Student: The target is the head-tail adaptor protein from Lactobacillales: MYAPQKLKAQSKAQVEDGIGGFNESWRDYKSFDGYIDLLQGSDLTNAQNAFIEESTHVLIIPQYQAGITDDMRILDESNRWYEITYADDPVNIQHHNELYLKFGGVLDG

The starting minibinder is: SKKYFSRIGIYPFESEGIAVIFFYGVNDDEEELVEILEKIMDELGLKSDILGVYPNNNGSIHVLVSIEKVEEFLKRLQELISQ

Predicted structure:
Amino acid sequence: MYAPQKLKAQSKAQVEDGIGGFNESWRDYKSFDGYIDLLQGSDLTNAQNAFIEESTHVLIIPQYQAGITDDMRILDESNRWYEITYADDPVNIQHHNELYLKFGGVLDG
Amino acid sequence: SKKYFSRIGIYPFESEGIAVIFFYGVNDDEEELVEILEKIMDELGLKSDILGVYPNNNGSIHVLVSIEKVEEFLKRLQELISQ
């Protein structure tokens, strides 16, 4: 068994640019501990879901986080970011989250 | 022996004293695997309101068990699927 890592879910926000317009930026929505695990090709057997089939990782969040949606992204402590491809609530019991992710890259900086 | 899945992941929820055993890449014999997993839950007296076997309908199954029973669960699983 391995330890969870500290993660953030981020959402897009409109931020005033100071001259009457807006810029988009990523803003922190929630922080939590979670497990990101790399998917192997054989792990996708019988998925029957195109979003899951294009995923590169799965995220298991032990403490249920309401409100995480597929237009958000996940950021880890190493500045790796992931697109959320499918947000699952297993059997609708709100006990933990299972999110399918697609690796997006490393943020500069 | 018969292969039911690609691999498992084990993810402890330490504050609750439980763990997820996540079955990846479950093949067409999913119903048979679920029956085996349910049998083990019954044998070990593990099922509760939260603990149980949860097929995800996406080629995966997750099982919630108490952390202290993970090793016993996996040992029994190996015995049953290697027959």

Tutor: All structures and binding outcomes here are computed predictions, with no experiment behind them.

Student: Can the variant with K to S at position 47 and S to A at position 60 out-bind the starting design?

Tutor: No, it is predicted to fall short. Position 47 stays off the interface and position 60 still grazes target Y100, so local contacts explain little. Elsewhere, hydrogen bonds to target S42 and N46 disappear.

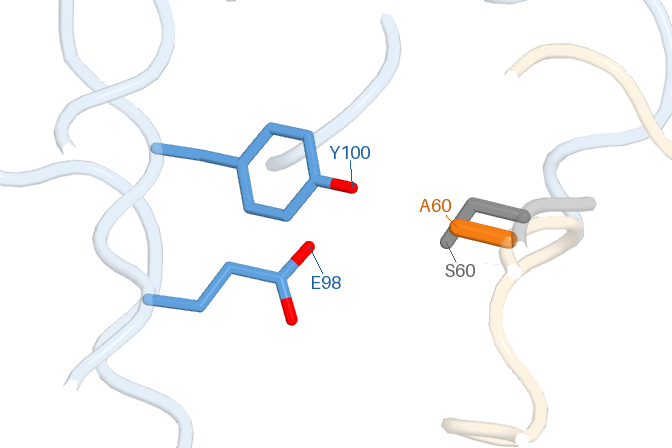
S to A at position 60 with target E98 and Y100 (old side chain gray, new orange, target blue). The close-ups each come from a single predicted structure, whose polar contacts are dashed; the text counts only contacts that most of the models share.

Student: True or false: V to L at position 20 with S to H at position 60 strengthens binding.

Tutor: True, predicted binding improves, and both swaps stay. Valine only brushes target H96, whereas the longer leucine rests against target I60, plausibly a better hydrophobic fit. The histidine makes only glancing contact.

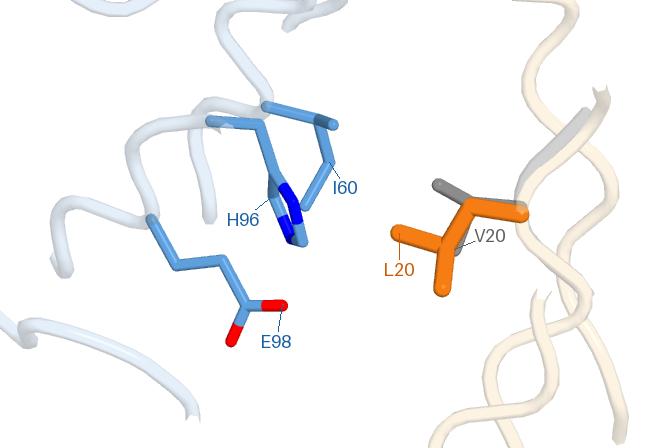
V to L at position 20 with target I60, H96 and E98.

Student: Where does Y to F at position 11 with N to F at position 58 land relative to the best design so far?

Tutor: Above it in the predictions, so both carry forward. Binder F11 loses tyrosine's hydrogen bond to target D37 but keeps its packing. Binder F58 reaches beyond target I52 to N49 and Y86, probably burying more surface.

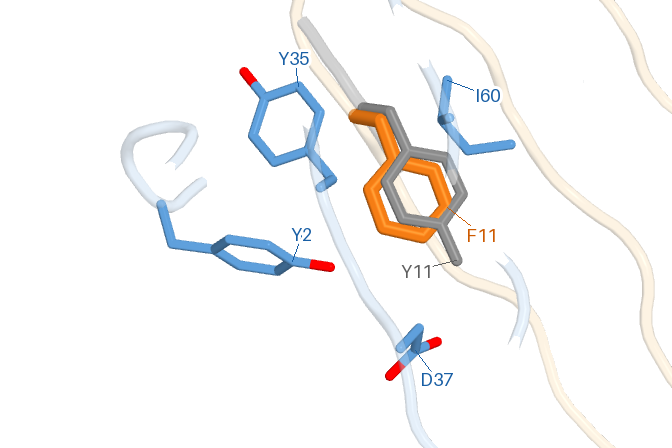
Y to F at position 11 with target Y2, Y35, D37 and I60.

Student: Is N to K at position 57 with H to N at position 62 an upgrade?

Tutor: Yes, a predicted upgrade, and both are kept. Position 57 gains a hydrogen bond to target Y86. Binder N62 preserves histidine's bond to target E98, adds one to H96 and touches P90. Either swap could be responsible.

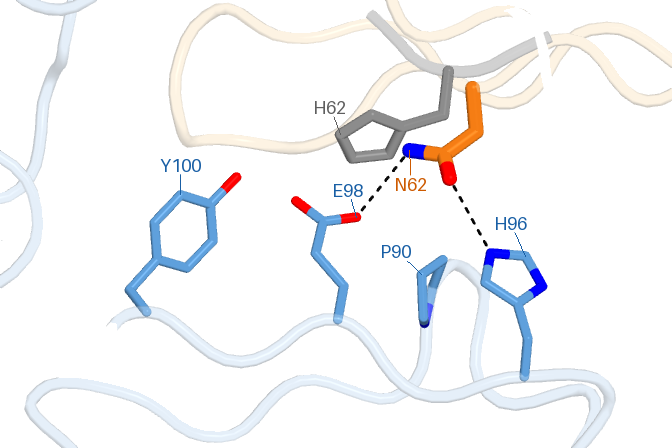
H to N at position 62 with target P90, H96 and E98.

Student: What's the verdict on I to E at position 10, F to M at position 11, F to S at position 58 and L to I at position 64?

Tutor: Unfavorable: much weaker predicted binding, with no reliable placement on the target. Removing aromatic packing at binder positions 11 and 58 is a plausible cause.

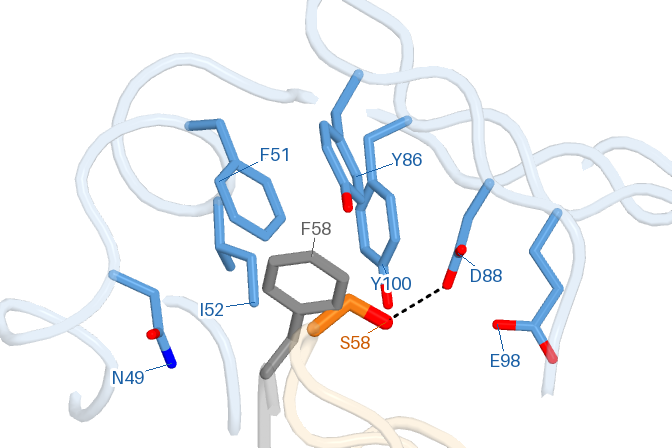
F to S at position 58 with target N49, I52 and Y86.

Student: Can P to L at position 12 with N to D at position 56 out-bind the best design so far?

Tutor: No, it ties in the predictions and is set aside. Leucine keeps the backbone hydrogen bond to target Y35 but loses proline's packing there. Aspartate meets target P90 while trading a bond to E98 for a nearby like charge. A new bond from binder H60 to target Y100 may compensate.

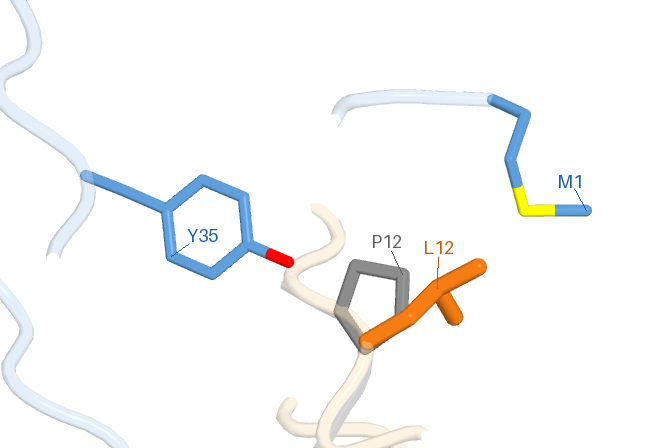
P to L at position 12 with target M1 and Y35.

Student: True or false: R to Y at position 7 with N to Y at position 27 strengthens binding.

Tutor: False; predicted binding gets far weaker. Binder R7 forms salt bridges with target D37 and D43 and bonds to the L38 backbone; neutral tyrosine manages only a hydrogen bond to D37. Position 27 has little contact to lose, which points toward the arginine.

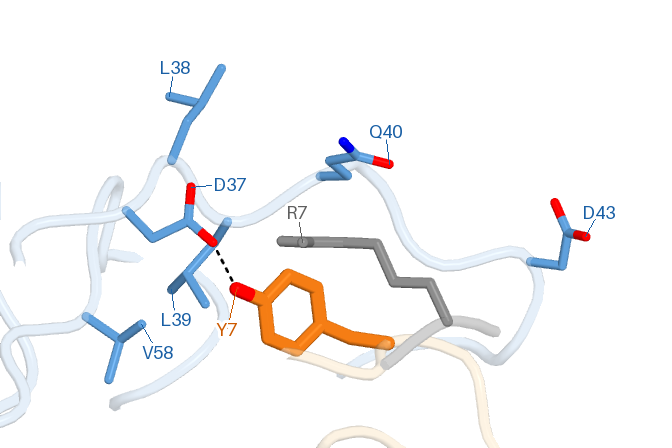
R to Y at position 7 with target D37, L38 and D43.

Student: Where does P to I at position 12 with F to Y at position 58 land?

Tutor: Below the best design so far, by prediction. Tyrosine keeps the ring's contacts and adds a hydrogen bond to target Y86. Isoleucine loses packing against target Y35, but so does leucine in the tied variant, leaving the drop unexplained.

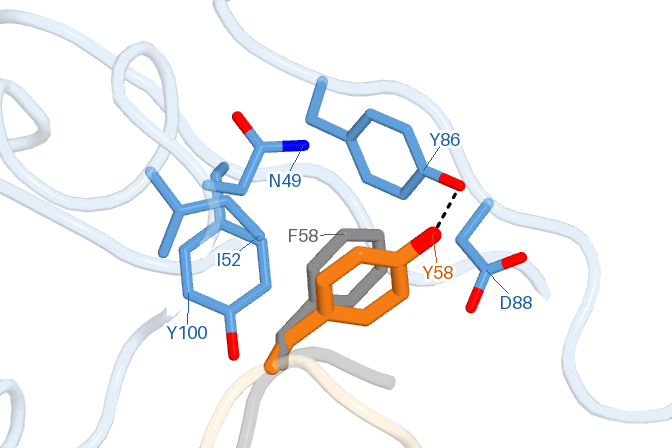
F to Y at position 58 with target N49, I52 and Y86.

Student: Is F to Y at position 5, Y to M at position 54, N to Q at position 56 and V to A at position 65 an upgrade?

Tutor: Yes, a predicted upgrade, and all four carry forward. The cause is unclear: positions 5 and 65 stay off the target, methionine retains target V91 but loses I93, and glutamine gives up the bond to E98. Gains elsewhere may help, as binder F11 meets target Y2 and binder H60 bonds to target Y100.

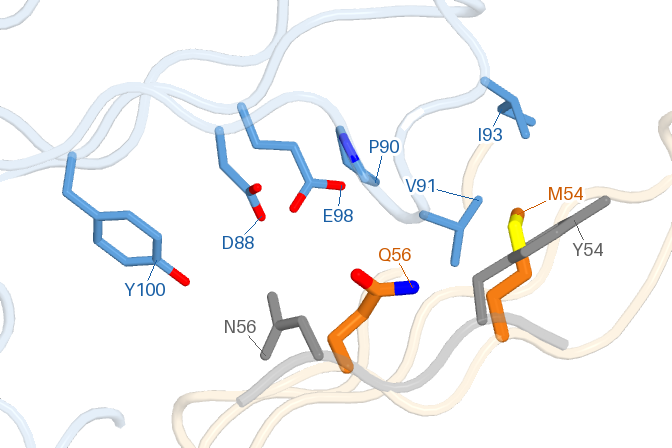
N to Q at position 56 and Y to M at position 54 with target V91, I93 and E98.

Student: What's the verdict on H to E at position 60 with L to F at position 64?

Tutor: Unfavorable: far weaker predicted binding, and the binder shifts. Glutamate still bonds to target Y100 but brings negative charge near target E98, suggesting repulsion. Phenylalanine, like leucine, lies against target H95.

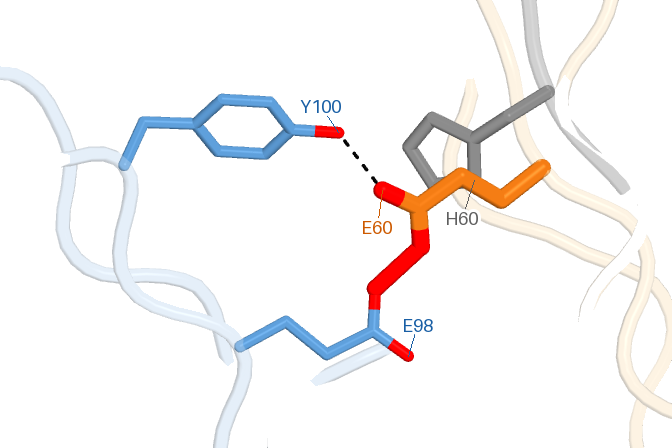
H to E at position 60 with target E98 and Y100.

Student: Can L to K at position 20 with F to I at position 22 out-bind the best design so far?

Tutor: No, it is expected to fall short. Both positions still touch target I60. Lysine adds a salt bridge to target E98 and a hydrogen bond to H96, while isoleucine loses the ring's contact with E98. Stripping water from the lysine may cost more than its bonds repay.

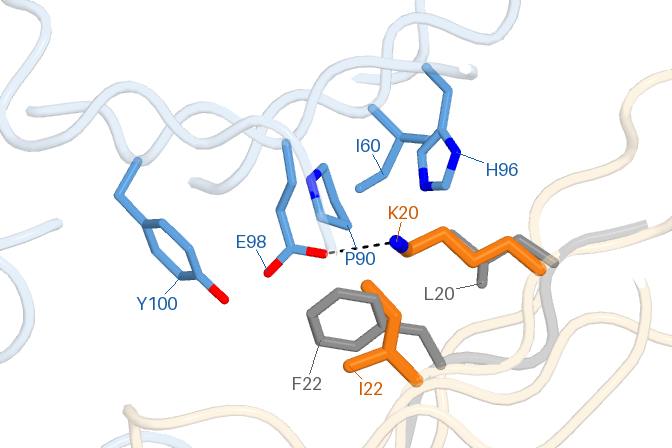
L to K at position 20 and F to I at position 22 with target I60, H96 and E98.

Student: True or false: F to K at position 22 with E to R at position 38 strengthens binding.

Tutor: False; predicted binding is essentially unchanged, and neither is kept. Lysine exchanges packing against target I60 and E98 for a salt bridge to E98, apparently an even trade. Position 38, on a binder helix, has no lasting target contact.

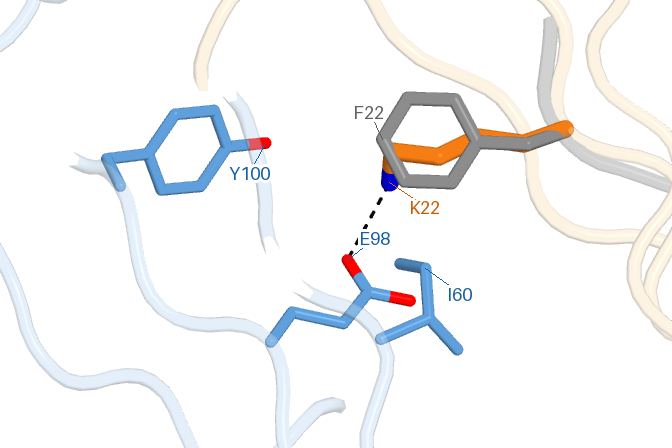
F to K at position 22 with target I60 and E98.

Student: Where does F to A at position 22 with N to K at position 62 land?

Tutor: Below the best design so far, as modelled. Lysine replaces a hydrogen bond to target E98 with a salt bridge, but that probably cannot offset alanine losing all of phenylalanine's packing.

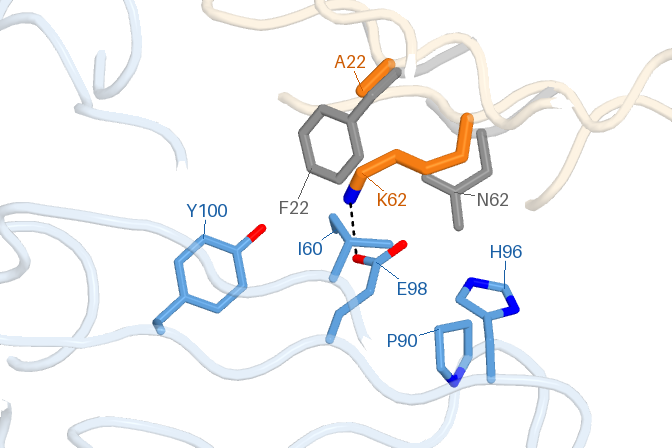
N to K at position 62 and F to A at position 22 with target I60 and E98.

Student: Is F to L at position 11, S to T at position 15, E to N at position 16 and M to I at position 54 an upgrade?

Tutor: No, it's a large predicted downgrade, without a trustworthy bound structure. Losing the binder's F11 ring, or its E16 hydrogen bond to target H95, could contribute.

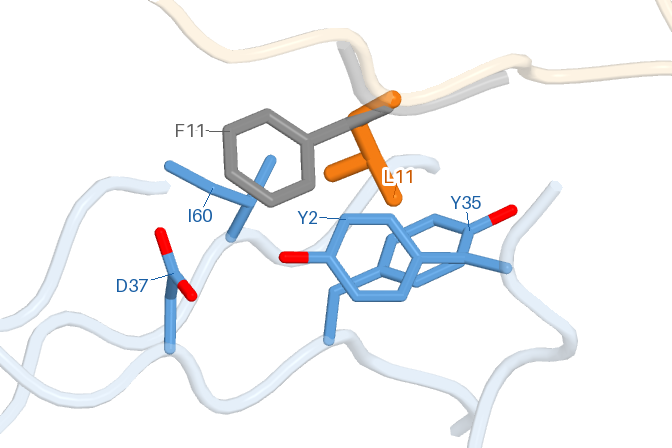
F to L at position 11, overlaid on the earlier design's pose, with target Y2, Y35, D37 and I60.

Student: What's the verdict on P to V at position 12, I to Q at position 18, F to N at position 22 and I to H at position 50?

Tutor: Unfavorable: much weaker computed binding. Glutamine bonds to target H95 and asparagine to target E98, but positions 12, 22 and 50 lose packing against target Y35, I60 and H95, respectively. The new hydrogen bonds seem poor substitutes for that nonpolar contact.

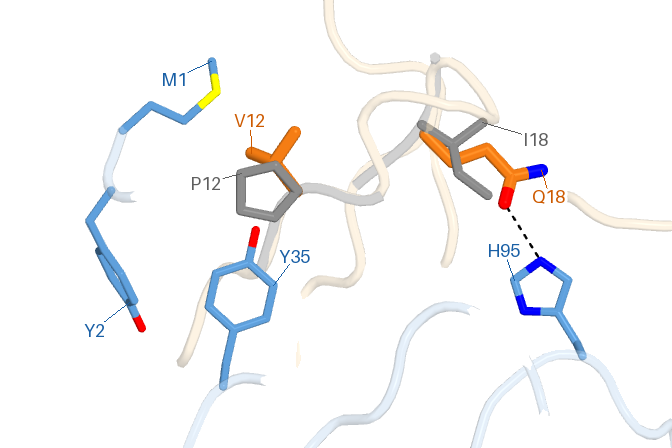
P to V at position 12 and I to Q at position 18 with target M1, Y35 and H95.

Student: Can F to I at position 11, I to R at position 18, N to F at position 62 and L to R at position 64 out-bind the best design so far?

Tutor: No, it falls far short in the predictions, which cannot dock it convincingly. Binder F11's ring and N62's bond to target E98 are both removed, though no single swap can be blamed.

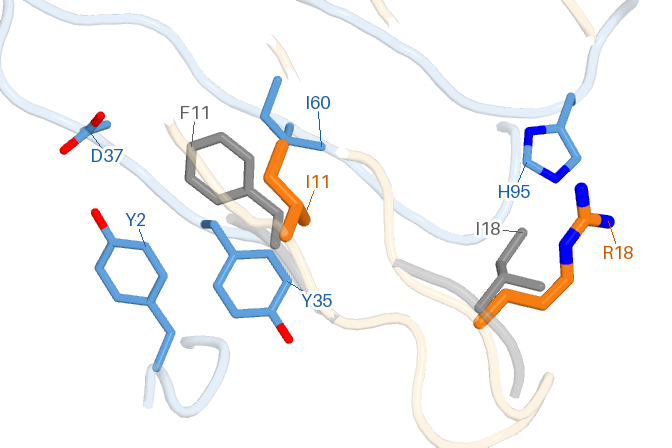
F to I at position 11 and I to R at position 18, overlaid on the earlier design's pose, with target Y35, I60 and H95.

Student: True or false: G to H at position 25 with F to Y at position 58 strengthens binding.

Tutor: False; modelled binding gets far weaker, and the binder moves. Position 25 loses its backbone hydrogen bond to target D43, and the ring at 58 leaves target I52 and Y86 for F51. The earlier tyrosine at 58 stays seated, so the binder's loop may need glycine's small size or flexibility.

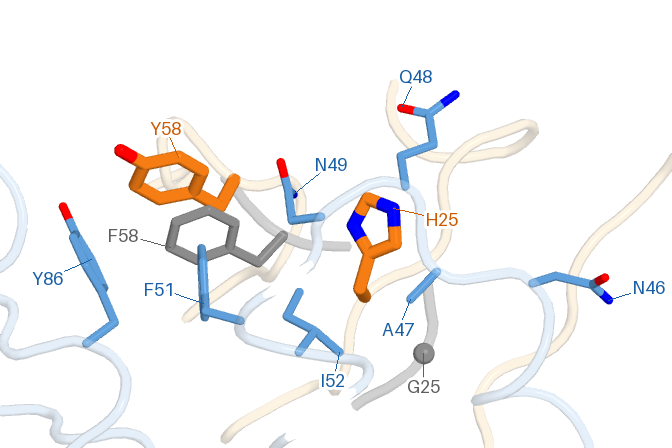
F to Y at position 58 and G to H at position 25 with target N46, N49, F51 and Y86.

Student: Where does R to N at position 7 with L to Y at position 20 land?

Tutor: Far below the best design so far, by prediction. Tyrosine adds hydrogen bonds to target H96 and E98, but asparagine merely skims target Q40. The missing salt bridges to target D37 and D43 are again the likely cause.

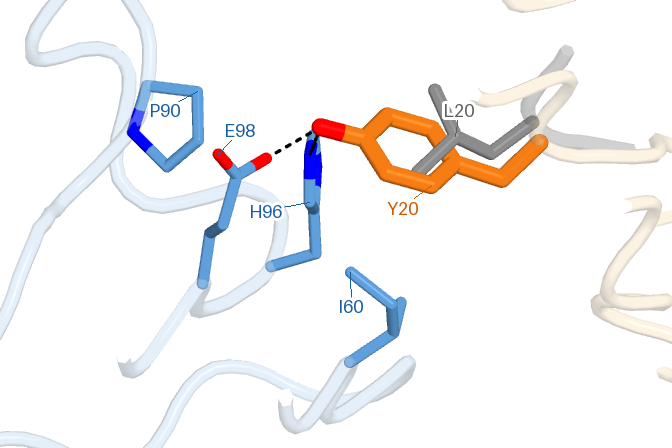
L to Y at position 20 with target I60, H96 and E98.

Student: Is P to Y at position 12 with F to N at position 58 an upgrade?

Tutor: No, it's a steep predicted downgrade. Asparagine bonds to target E98 and Y100 but gives up packing against N49 and Y86, while position 12 loses packing against target Y35. This fits a preference for a ring at 58, though either swap could contribute.

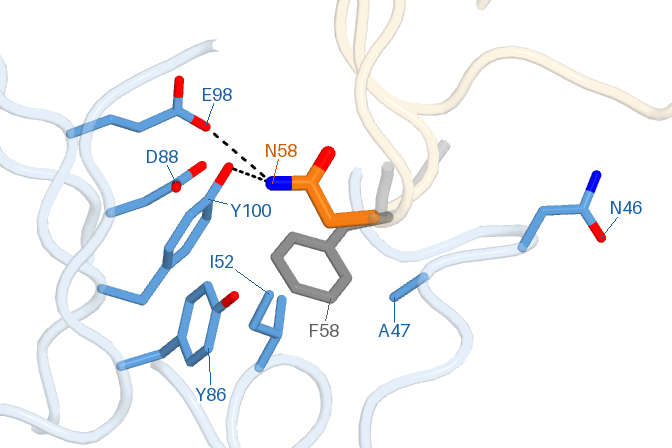
F to N at position 58 with target I52, Y86, E98 and Y100.

Student: Which design is best overall?

Tutor: The one completed by the swaps at positions 5, 54, 56 and 65, which also carries binder F11, L20, K57, F58, H60 and N62. Its interface is modelled with confidence, and it is predicted to bind far better than the start: SKKYYSRIGIFPFESEGIALIFFYGVNDDEEELVEILEKIMDELGLKSDILGVMPQKFGHINVLASIEKVEEFLKRLQELISQ

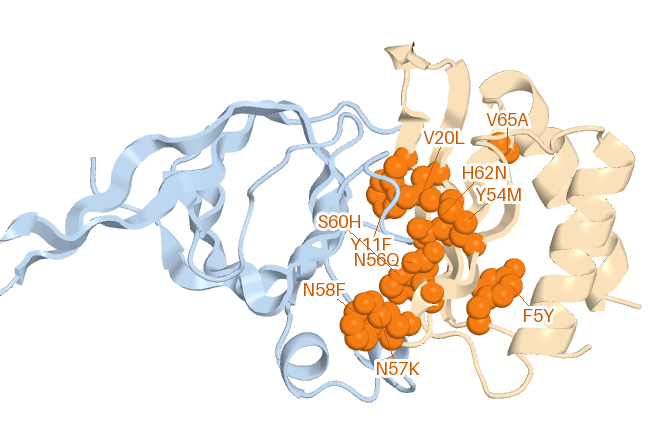
The final complex, with the target pale blue, the binder pale orange and side chains that differ from the start as orange spheres.

Student: What does this target want from a binder?

Tutor: Since swaps come in groups, individual roles are inferred. The predictions favor arginine at binder position 7 for the acidic target D37 and D43, and glycine at 25 for backbone pairing with D43. They favor phenylalanine at 11 against target Y2, Y35 and I60, and at 58 against target N49, I52 and Y86. Proline at 12 suits target M1 and Y35, although leucine appears tolerable.

Binder L20 and F22 give target I60 hydrophobic cover, though lysine at 22 can apparently compensate by pairing with target E98. Binder K57, H60 and N62 supply hydrogen bonds to target Y86, Y100 and E98, respectively, while binder F13, E16, I50 and L64 surround target H95.

The predictions argue against replacing binder R7 or G25, removing the rings at 11 or 58, putting glutamate at 60, or giving up broad packing merely to add hydrogen bonds.